Q: How does a binder grip a surface crowded with carboxylates, which are costly to pull out of water and lie among leucines and tyrosines? That is the problem at this site on a bacterial HicB family protein, a predicted nuclease of the RNase H fold.

The target is: MNSYLHYKDYIGSVVFSEDDEVFHGKVIGIKDLLSFEGDSVSALIEDFHDAIDEYLEYCNENGKKPEKPFKGSFNVRIQPDLHRAAALAASASGKTLNAFVEDAIRLNIINTEQQ

The starting nanobody is: EVQLVESGGGLVQPGGSLRLSCAASGFYFKDRAMYWVRQAPGKGLEWVATISGDDGSTYYVDSVKGRFTISRDNAKKSLYLQMNSLRAEDTAVYYCARIKGGFDYPDPSPGSFKYRGQGTLVTVSS

In silico complex, binder last:
Amino acid sequence: MNSYLHYKDYIGSVVFSEDDEVFHGKVIGIKDLLSFEGDSVSALIEDFHDAIDEYLEYCNENGKKPEKPFKGSFNVRIQPDLHRAAALAASASGKTLNAFVEDAIRLNIINTEQQ
Amino acid sequence: EVQLVESGGGLVQPGGSLRLSCAASGFYFKDRAMYWVRQAPGKGLEWVATISGDDGSTYYVDSVKGRFTISRDNAKKSLYLQMNSLRAEDTAVYYCARIKGGFDYPDPSPGSFKYRGQGTLVTVSS
Repeated sequence: MNSYLHYKDYIGSVVFSEDDEVFHGKVIGIKDLLSFEGDSVSALIEDFHDAIDEYLEYCNENGKKPEKPFKGSFNVRIQPDLHRAAALAASASGKTLNAFVEDAIRLNIINTEQQ
Repeated sequence: EVQLVESGGGLVQPGGSLRLSCAASGFYFKDRAMYWVRQAPGKGLEWVATISGDDGSTYYVDSVKGRFTISRDNAKKSLYLQMNSLRAEDTAVYYCARIKGGFDYPDPSPGSFKYRGQGTLVTVSS
């Protein structure tokens, strides 16, 4: 189980490097590489915040739209028969396909965490 | 603590070559974009070259394209600048640098280079 850092809707991973005697990590859920590090918990958190603030400032100064992780929209590819079955089941339950899929994802996550 | 130590500077004639080295320690070098920057006498800091921590992509200011090559060795935590076809206007103190933040900027603003070493002087003169 990994612990994550959170700041301004960004999520950061944490790994320890014995050779360099530092904690280090990366922002996850975006394509841009945004890394941070520290030799203490406080230094790590400060560098994580600084990395995000500087990234946002860079984006603003250069007309780049900053990437946001986990916007709640993503593309999936599933078997055509499963797609049709999900659409029909959603309709039969009085739900949009989006709502049906979201409920299914929520249930599967709950079941996985209880395992 | 972050430490960057440049070496390899010296006096060279126009058209000559030099290879600069930078030893890095105190940070996770592998994932960091690294930079060469320079400061000519009486001038501000100028970005010269970038090598990405992600995929090793390289970027150069137009005035050095085709003449300078940036490279890195992650196992040795070392950064290099091969400078060929040197010109008088290349005379400067050269610094190995990284930015404070962790985003790989191809051409960052001069104020972004918080971490840099003592520099190594390159003089190109007849």

A: It has to repay that lost water with a good match of shape and chemistry. Every structure and outcome here is computed, and none is measured. Numbering runs sequentially along each chain, with no antibody scheme. Each round alters the parent, meaning the best design so far.

Q: Round 1 is G26K+F103Y+Y105V, with one change in CDR1 and two in CDR3. What do the old residues touch?

A: That is unknown, since the starting nanobody cannot be placed reliably on the target. The variant is superior by the score and becomes the parent. Binder K26 forms a salt bridge with target E21, Y103 rests against target D32, L34, Y55 and Y58, and V105 also meets Y58. Charge pairing and nonpolar contact may both help, but this round cannot divide the credit.

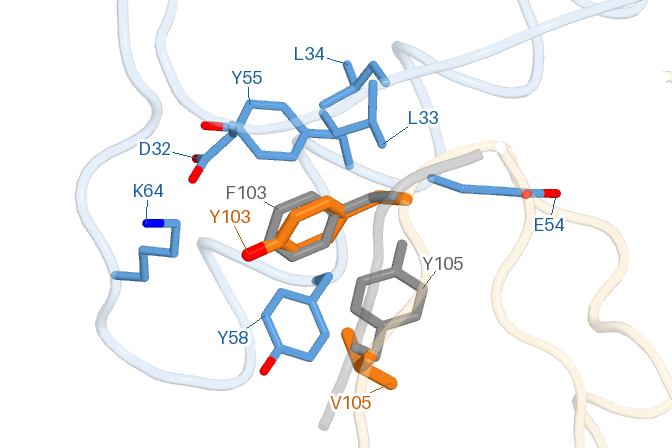
F103Y+Y105V is shown with old side chains in gray, new ones in orange, and target residues including D32, L34, Y55 and Y58 in blue. Here and below, any dashes link polar atoms that lie close in one sampled model; the text counts only contacts that most of the models share.

Q: What about G53A, in CDR2?

A: The glycine has no consistent partner on the target. With alanine, predicted affinity is higher, and the change is carried forward. A53 only grazes target L33, so the benefit may come from stiffening the loop.

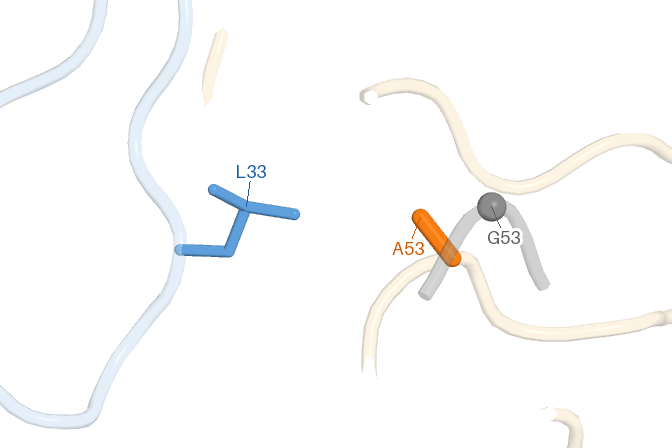
G53A is shown beside target L33.

Q: Round 3 puts a positive charge into CDR3 with Y103R. What happens?

A: The tyrosine lies against target D32, L34, Y55 and Y58. On replacing it, the modelled interaction gets weaker. R103 pairs with target E54 and still meets Y58, and binder R32 gains salt bridges to target E37 and D47, but V105 leaves Y58. The added charge pairs apparently cannot make up for the ring's broad contact.

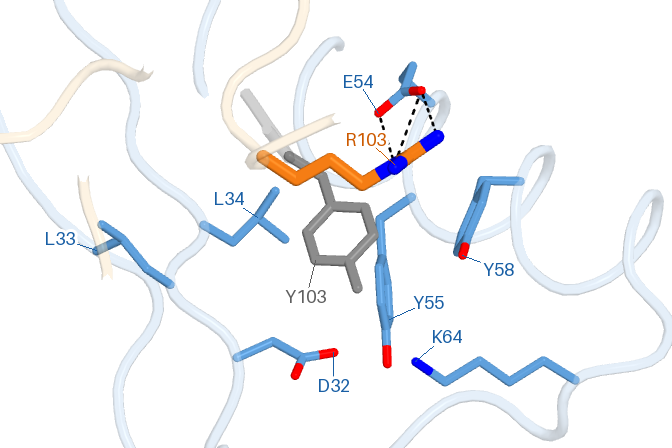
Y103R is shown with target D32, L34, E54, Y55 and Y58.

Q: And V105Y, which restores the starting residue?

A: Valine sits on target Y58, and the reversal is inferior by the score. Tyrosine reaches Y58 too, but binder Y103 loses target L34, even as CDR1 gains contacts with target S35 and E37. The larger ring may disturb Y103, and the result suggests that valine contributes in round 1.

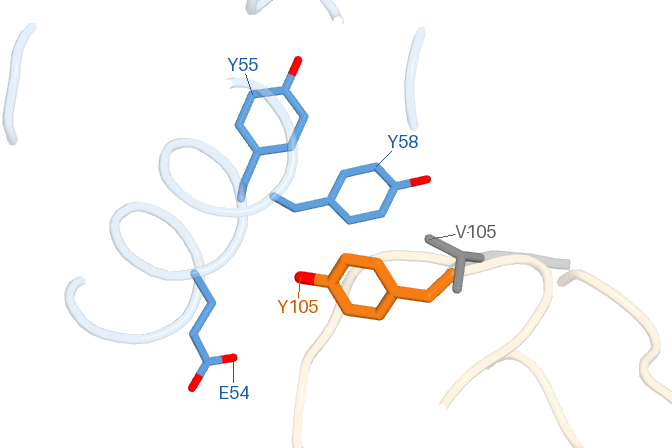
V105Y is shown near target E54, Y55 and Y58.

Q: How does G101K+G102A+V105Y fare, all within CDR3?

A: In the parent, G101 skims target E54, G102 makes a backbone-to-backbone hydrogen bond with target S35, and V105 meets target Y58. Predicted affinity is lower for the triple change. All those contacts persist, and A102 adds one with target A51, so the contacts do not explain the loss.

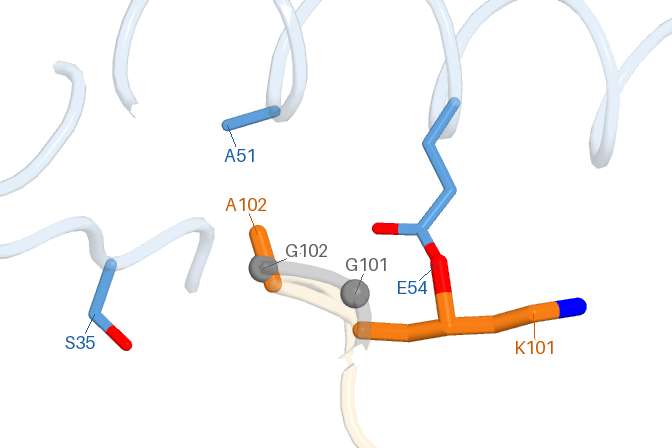
G101K+G102A is shown with target S35, A51 and E54.

Q: Round 6 spans all three CDRs with R32G+D54M+G102A. What follows?

A: Binder R32 and D54 lightly brush target S35 and L33, respectively, while G102 holds its bond to S35. The modelled interaction gets weaker. M54 settles against target D32 and L33, and CDR1 gains contacts with target S17 and S35, but A102 lacks the backbone bond. That loss could matter, though the three changes cannot be separated here.

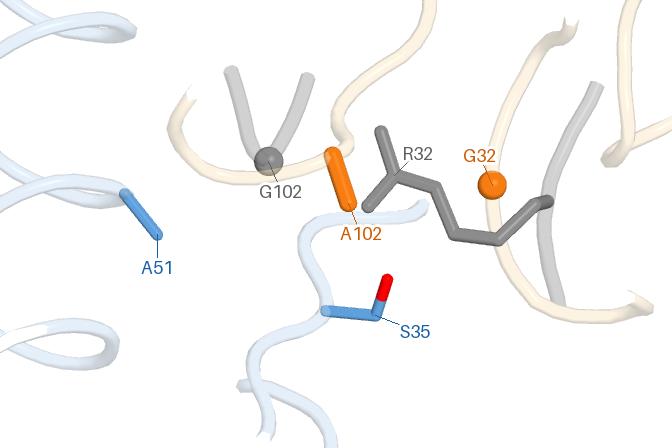
R32G+G102A is shown with target S35 and A51.

Q: What does Y28W+D31S+R32K do in CDR1?

A: Y28 leans on target H24, D31 forms a salt bridge with target K26, and R32 just reaches target S35. This combination is inferior by the score. W28 keeps H24 and adds target S17 and a backbone hydrogen bond to target E37, while S31 and K32 make only glancing contacts. Losing the salt bridge is one possible cause, and replacing the arginine is another.

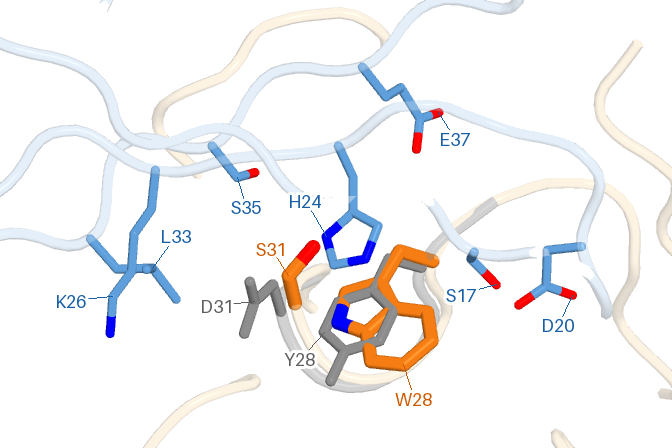
Y28W+D31S is shown with target S17, H24, K26, S35 and E37.

Q: Round 8 is Y103Q. How does a neutral amide compare with the ring?

A: Tyrosine covers target D32, L34, Y55 and Y58, and with glutamine the predicted affinity is much lower. Q103 makes only faint contact with that patch, and binder V105 loses Y58, despite new polar contacts from CDR1. Together with Y103R, this suggests that the patch favors a broad aromatic surface over a flexible polar chain.

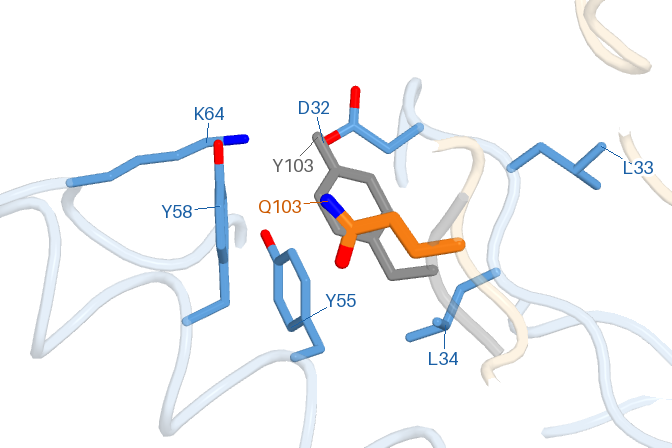
Y103Q is shown among target D32, L33, L34, Y55 and Y58.

Q: What does G101K do by itself?

A: The glycine hardly reaches target E54. Lysine makes the modelled interaction weaker. It also just skims E54, forming no salt bridge, and binder Y103 loses target D32 while CDR1 gains contacts. The likely cost is bringing a charge toward the interface without pairing it.

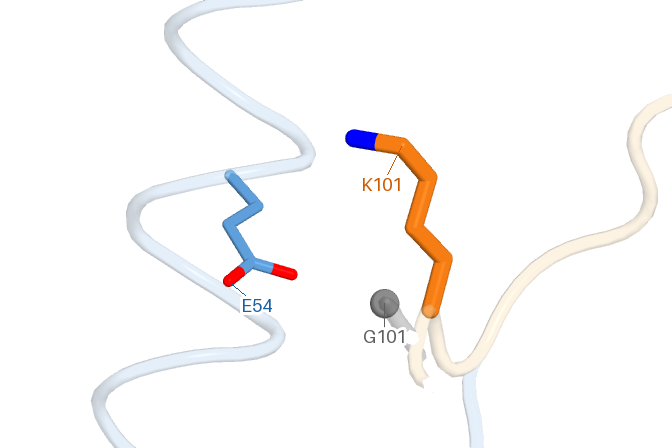
G101K is shown beside target E54.

Q: And F27H, in CDR1?

A: Phenylalanine sits at the fringe of target D20, V22 and E37. Histidine is inferior by the score. It makes the same light contacts, which leaves the reason unclear, though the more hydrophobic ring may support the loop better.

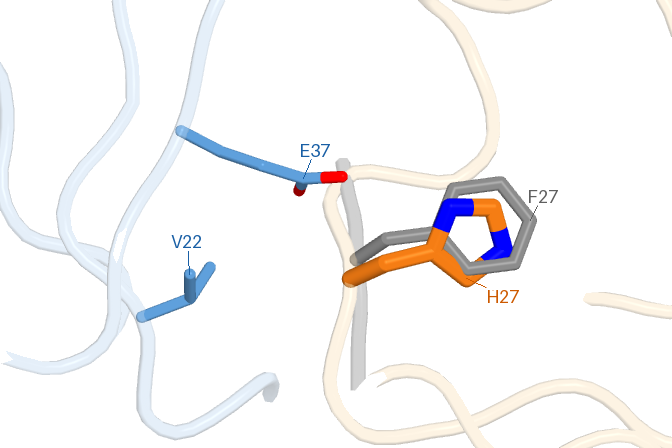
F27H is shown near target V22 and E37.

Q: Round 11 adds a ring to CDR3 with G102Y. What is the result?

A: Glycine bonds through its backbone to the backbone of target S35. With tyrosine, the modelled interaction gets far weaker. Y102 hydrogen-bonds to target D47 and lies along helical D47, D50, A51 and E54, but the S35 bond is gone, as is binder V105's contact with target Y58. Making room for the ring probably pushes the loop off the strand.

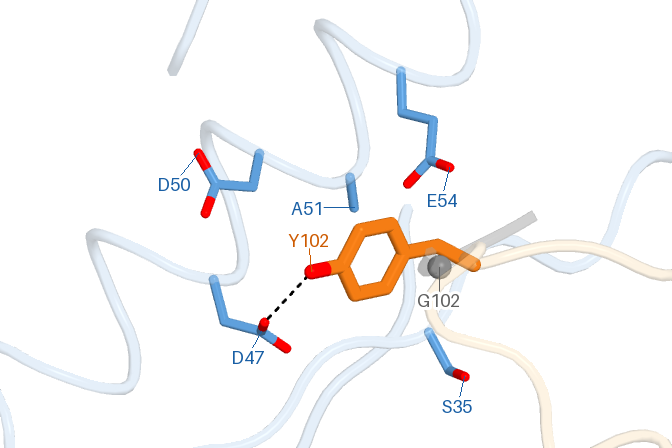
G102Y is shown with target S35, D47, D50, A51 and E54.

Q: How about the more flexible G102Q?

A: The starting point is the same bond to target S35, and predicted affinity is again much lower. Q102 contacts target D47 and A51 and makes hydrogen bonds to D47 and E54, giving up S35. Bonds to the helix seem a poor substitute for glycine's close fit against the strand.

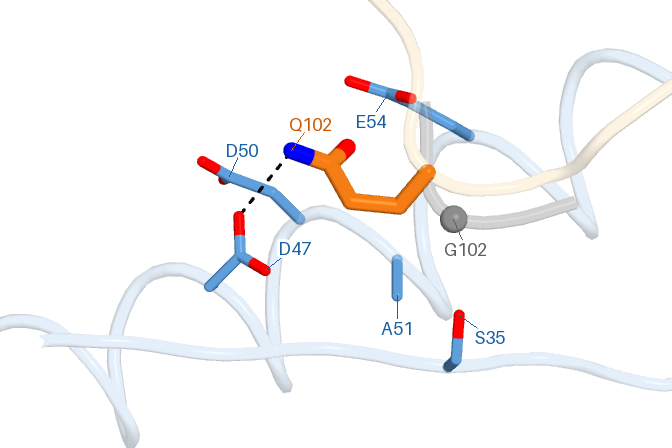
G102Q is shown with target S35, D47, A51 and E54.

Q: What happens with R98F, at the base of CDR3?

A: Arginine forms a salt bridge with target E37. The phenylalanine variant is inferior by the score. F98 finds no lasting contact, and although binder R32 takes up pairing with E37, that apparently does not compensate. A cation seems to suit this position facing an acid.

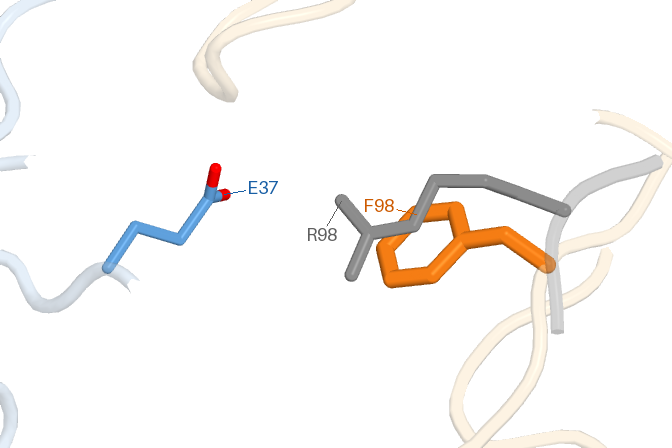
R98F is shown beside target E37.

Q: Round 14 isolates G102A. What does one methyl group do?

A: Glycine's contact is still the backbone bond to target S35. The modelled interaction gets much weaker. Alanine keeps that bond and adds contact with target A51, so bond loss cannot explain every result here. Tight space, or a backbone shape that favors glycine, would fit all three replacements. The drop is larger than in the combinations containing G102A, so these effects do not simply add.

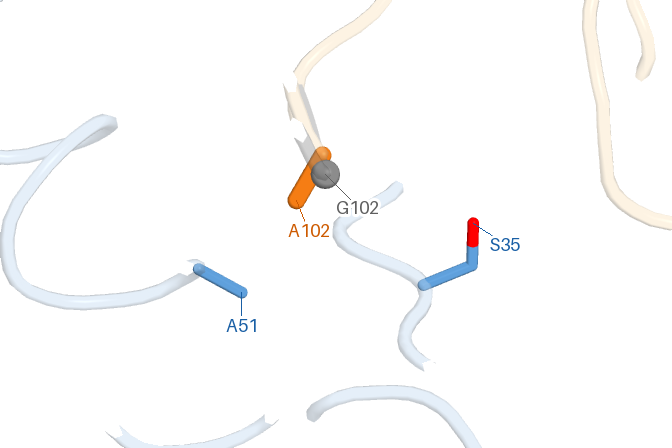
G102A is shown with target S35 and A51.

Q: And R32T, back in CDR1?

A: In the parent, R32 only brushes target S35. Predicted affinity is far lower with threonine, which has no stable target contact. So small a difference in contacts does not account for the drop. R32 reaches target E37 or D47 in several other variants, so its length and charge may matter more than one pose reveals.

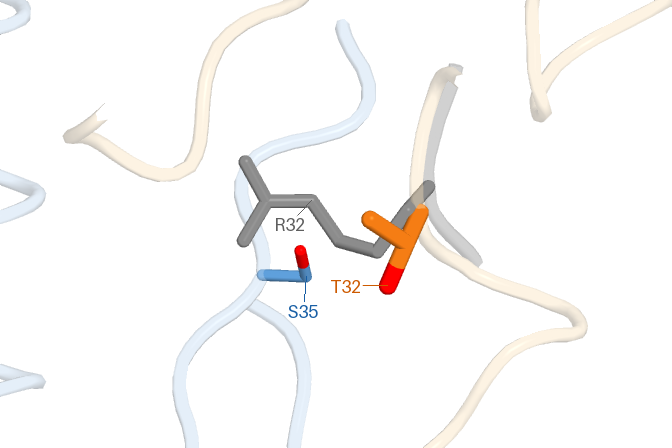
R32T is shown near target S35.

Q: Round 16 is G101L. How does it compare?

A: Glycine offers just its marginal contact with target E54. Leucine is superior by the score, and this design becomes the parent. L101 nestles against target A51, E54 and Y55. Binder D31 gains target L33 and a backbone hydrogen bond to S35, and binder R32 meets target E37. Lysine brings similar CDR1 gains without benefit, so leucine's nonpolar fit against the helix is the likelier explanation.

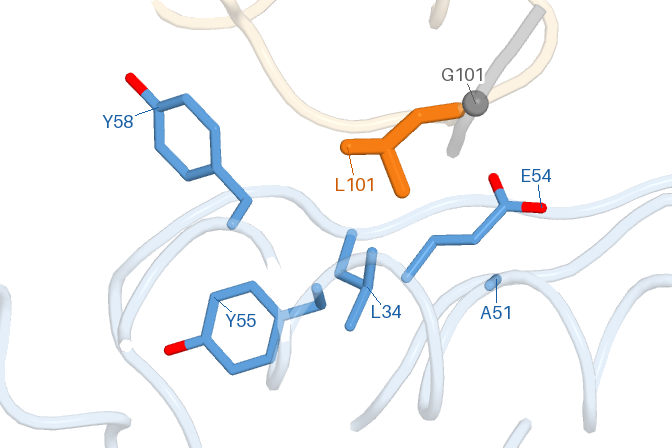
G101L is shown among target L34, A51, E54, Y55 and Y58.

Q: What does R32A+D54W+G102N do to that parent?

A: R32 now lies against target E37 and pairs with target D47. Binder D54 touches target L33, close to the like charge of target D32, and G102 bonds to target S35. The variant is far inferior by the score, and its placement is too uncertain to assign contacts. Earlier single changes cast suspicion on losing R32 and G102, while the effect of D54W remains unknown.

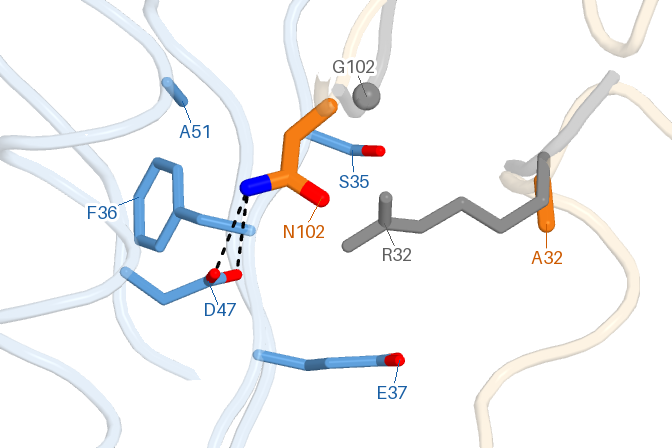
R32A+G102N is shown with target S35, F36, E37, D47 and A51.

Q: What about P106G, in CDR3?

A: Proline makes only slight contact with target Y58. With glycine, the modelled interaction gets much weaker. G106 has no regular partner, binder L101 loses target A51, and binder R32 no longer rests on target E37. Proline restricts the backbone, so it probably holds the loop in a shape that positions other residues.

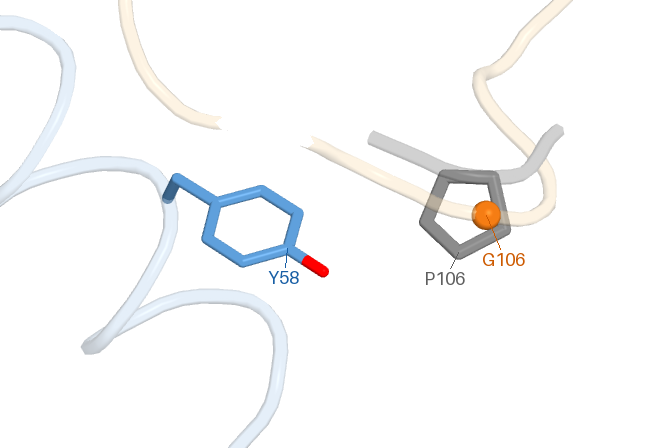
P106G is shown beside target Y58.

Q: Which design comes out best overall?

A: The one from round 16, carrying G26K+G53A+G101L+F103Y+Y105V. Its predicted affinity is far higher than that of the start, though the modelled interface has only moderate confidence.

Its sequence is: EVQLVESGGGLVQPGGSLRLSCAASKFYFKDRAMYWVRQAPGKGLEWVATISADDGSTYYVDSVKGRFTISRDNAKKSLYLQMNSLRAEDTAVYYCARIKLGYDVPDPSPGSFKYRGQGTLVTVSS

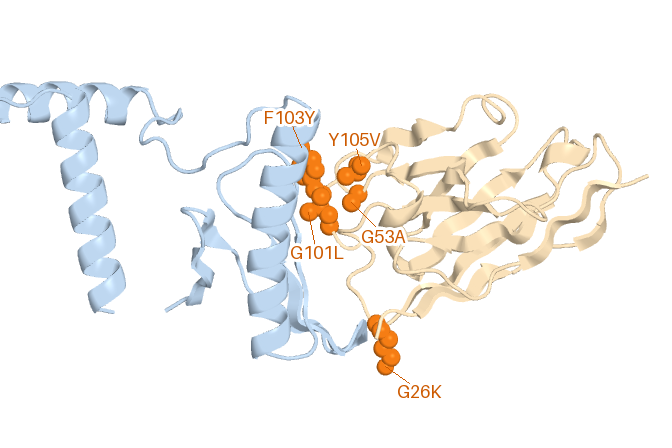
The whole final complex is shown with the target in pale blue, the binder in pale orange, and side chains that differ from the start as orange spheres.

Q: So what does this target want from a binder?

A: The predictions favor a CDR3 with nonpolar leucine at 101 against target A51, E54 and Y55, an aromatic ring at 103 across target D32, Y55 and Y58, and compact valine at 105 on Y58. They favor glycine at 102, bonded to the backbone of target S35. Binder P106, A53 and F27 are also preferred, perhaps for loop shape.

Around this core, the model pairs binder cations with target acids: K26 with E21, R32 with D47, R98 with E37, framework K77 with D19 and D20, and K100 with D47, D50 and E54. Binder D31 pairs with target K26, and binder Y28 rests on target H24. Of these, only R32 and R98 are tested by single changes.

The predictions disfavor every side chain tried at 102, flexible polar residues at 103, lysine at 101, tyrosine at 105, glycine at 106, and removing either of those arginines. Acidic as this site is, extra salt bridges do not raise predicted affinity when they come at the cost of the CDR3 fit.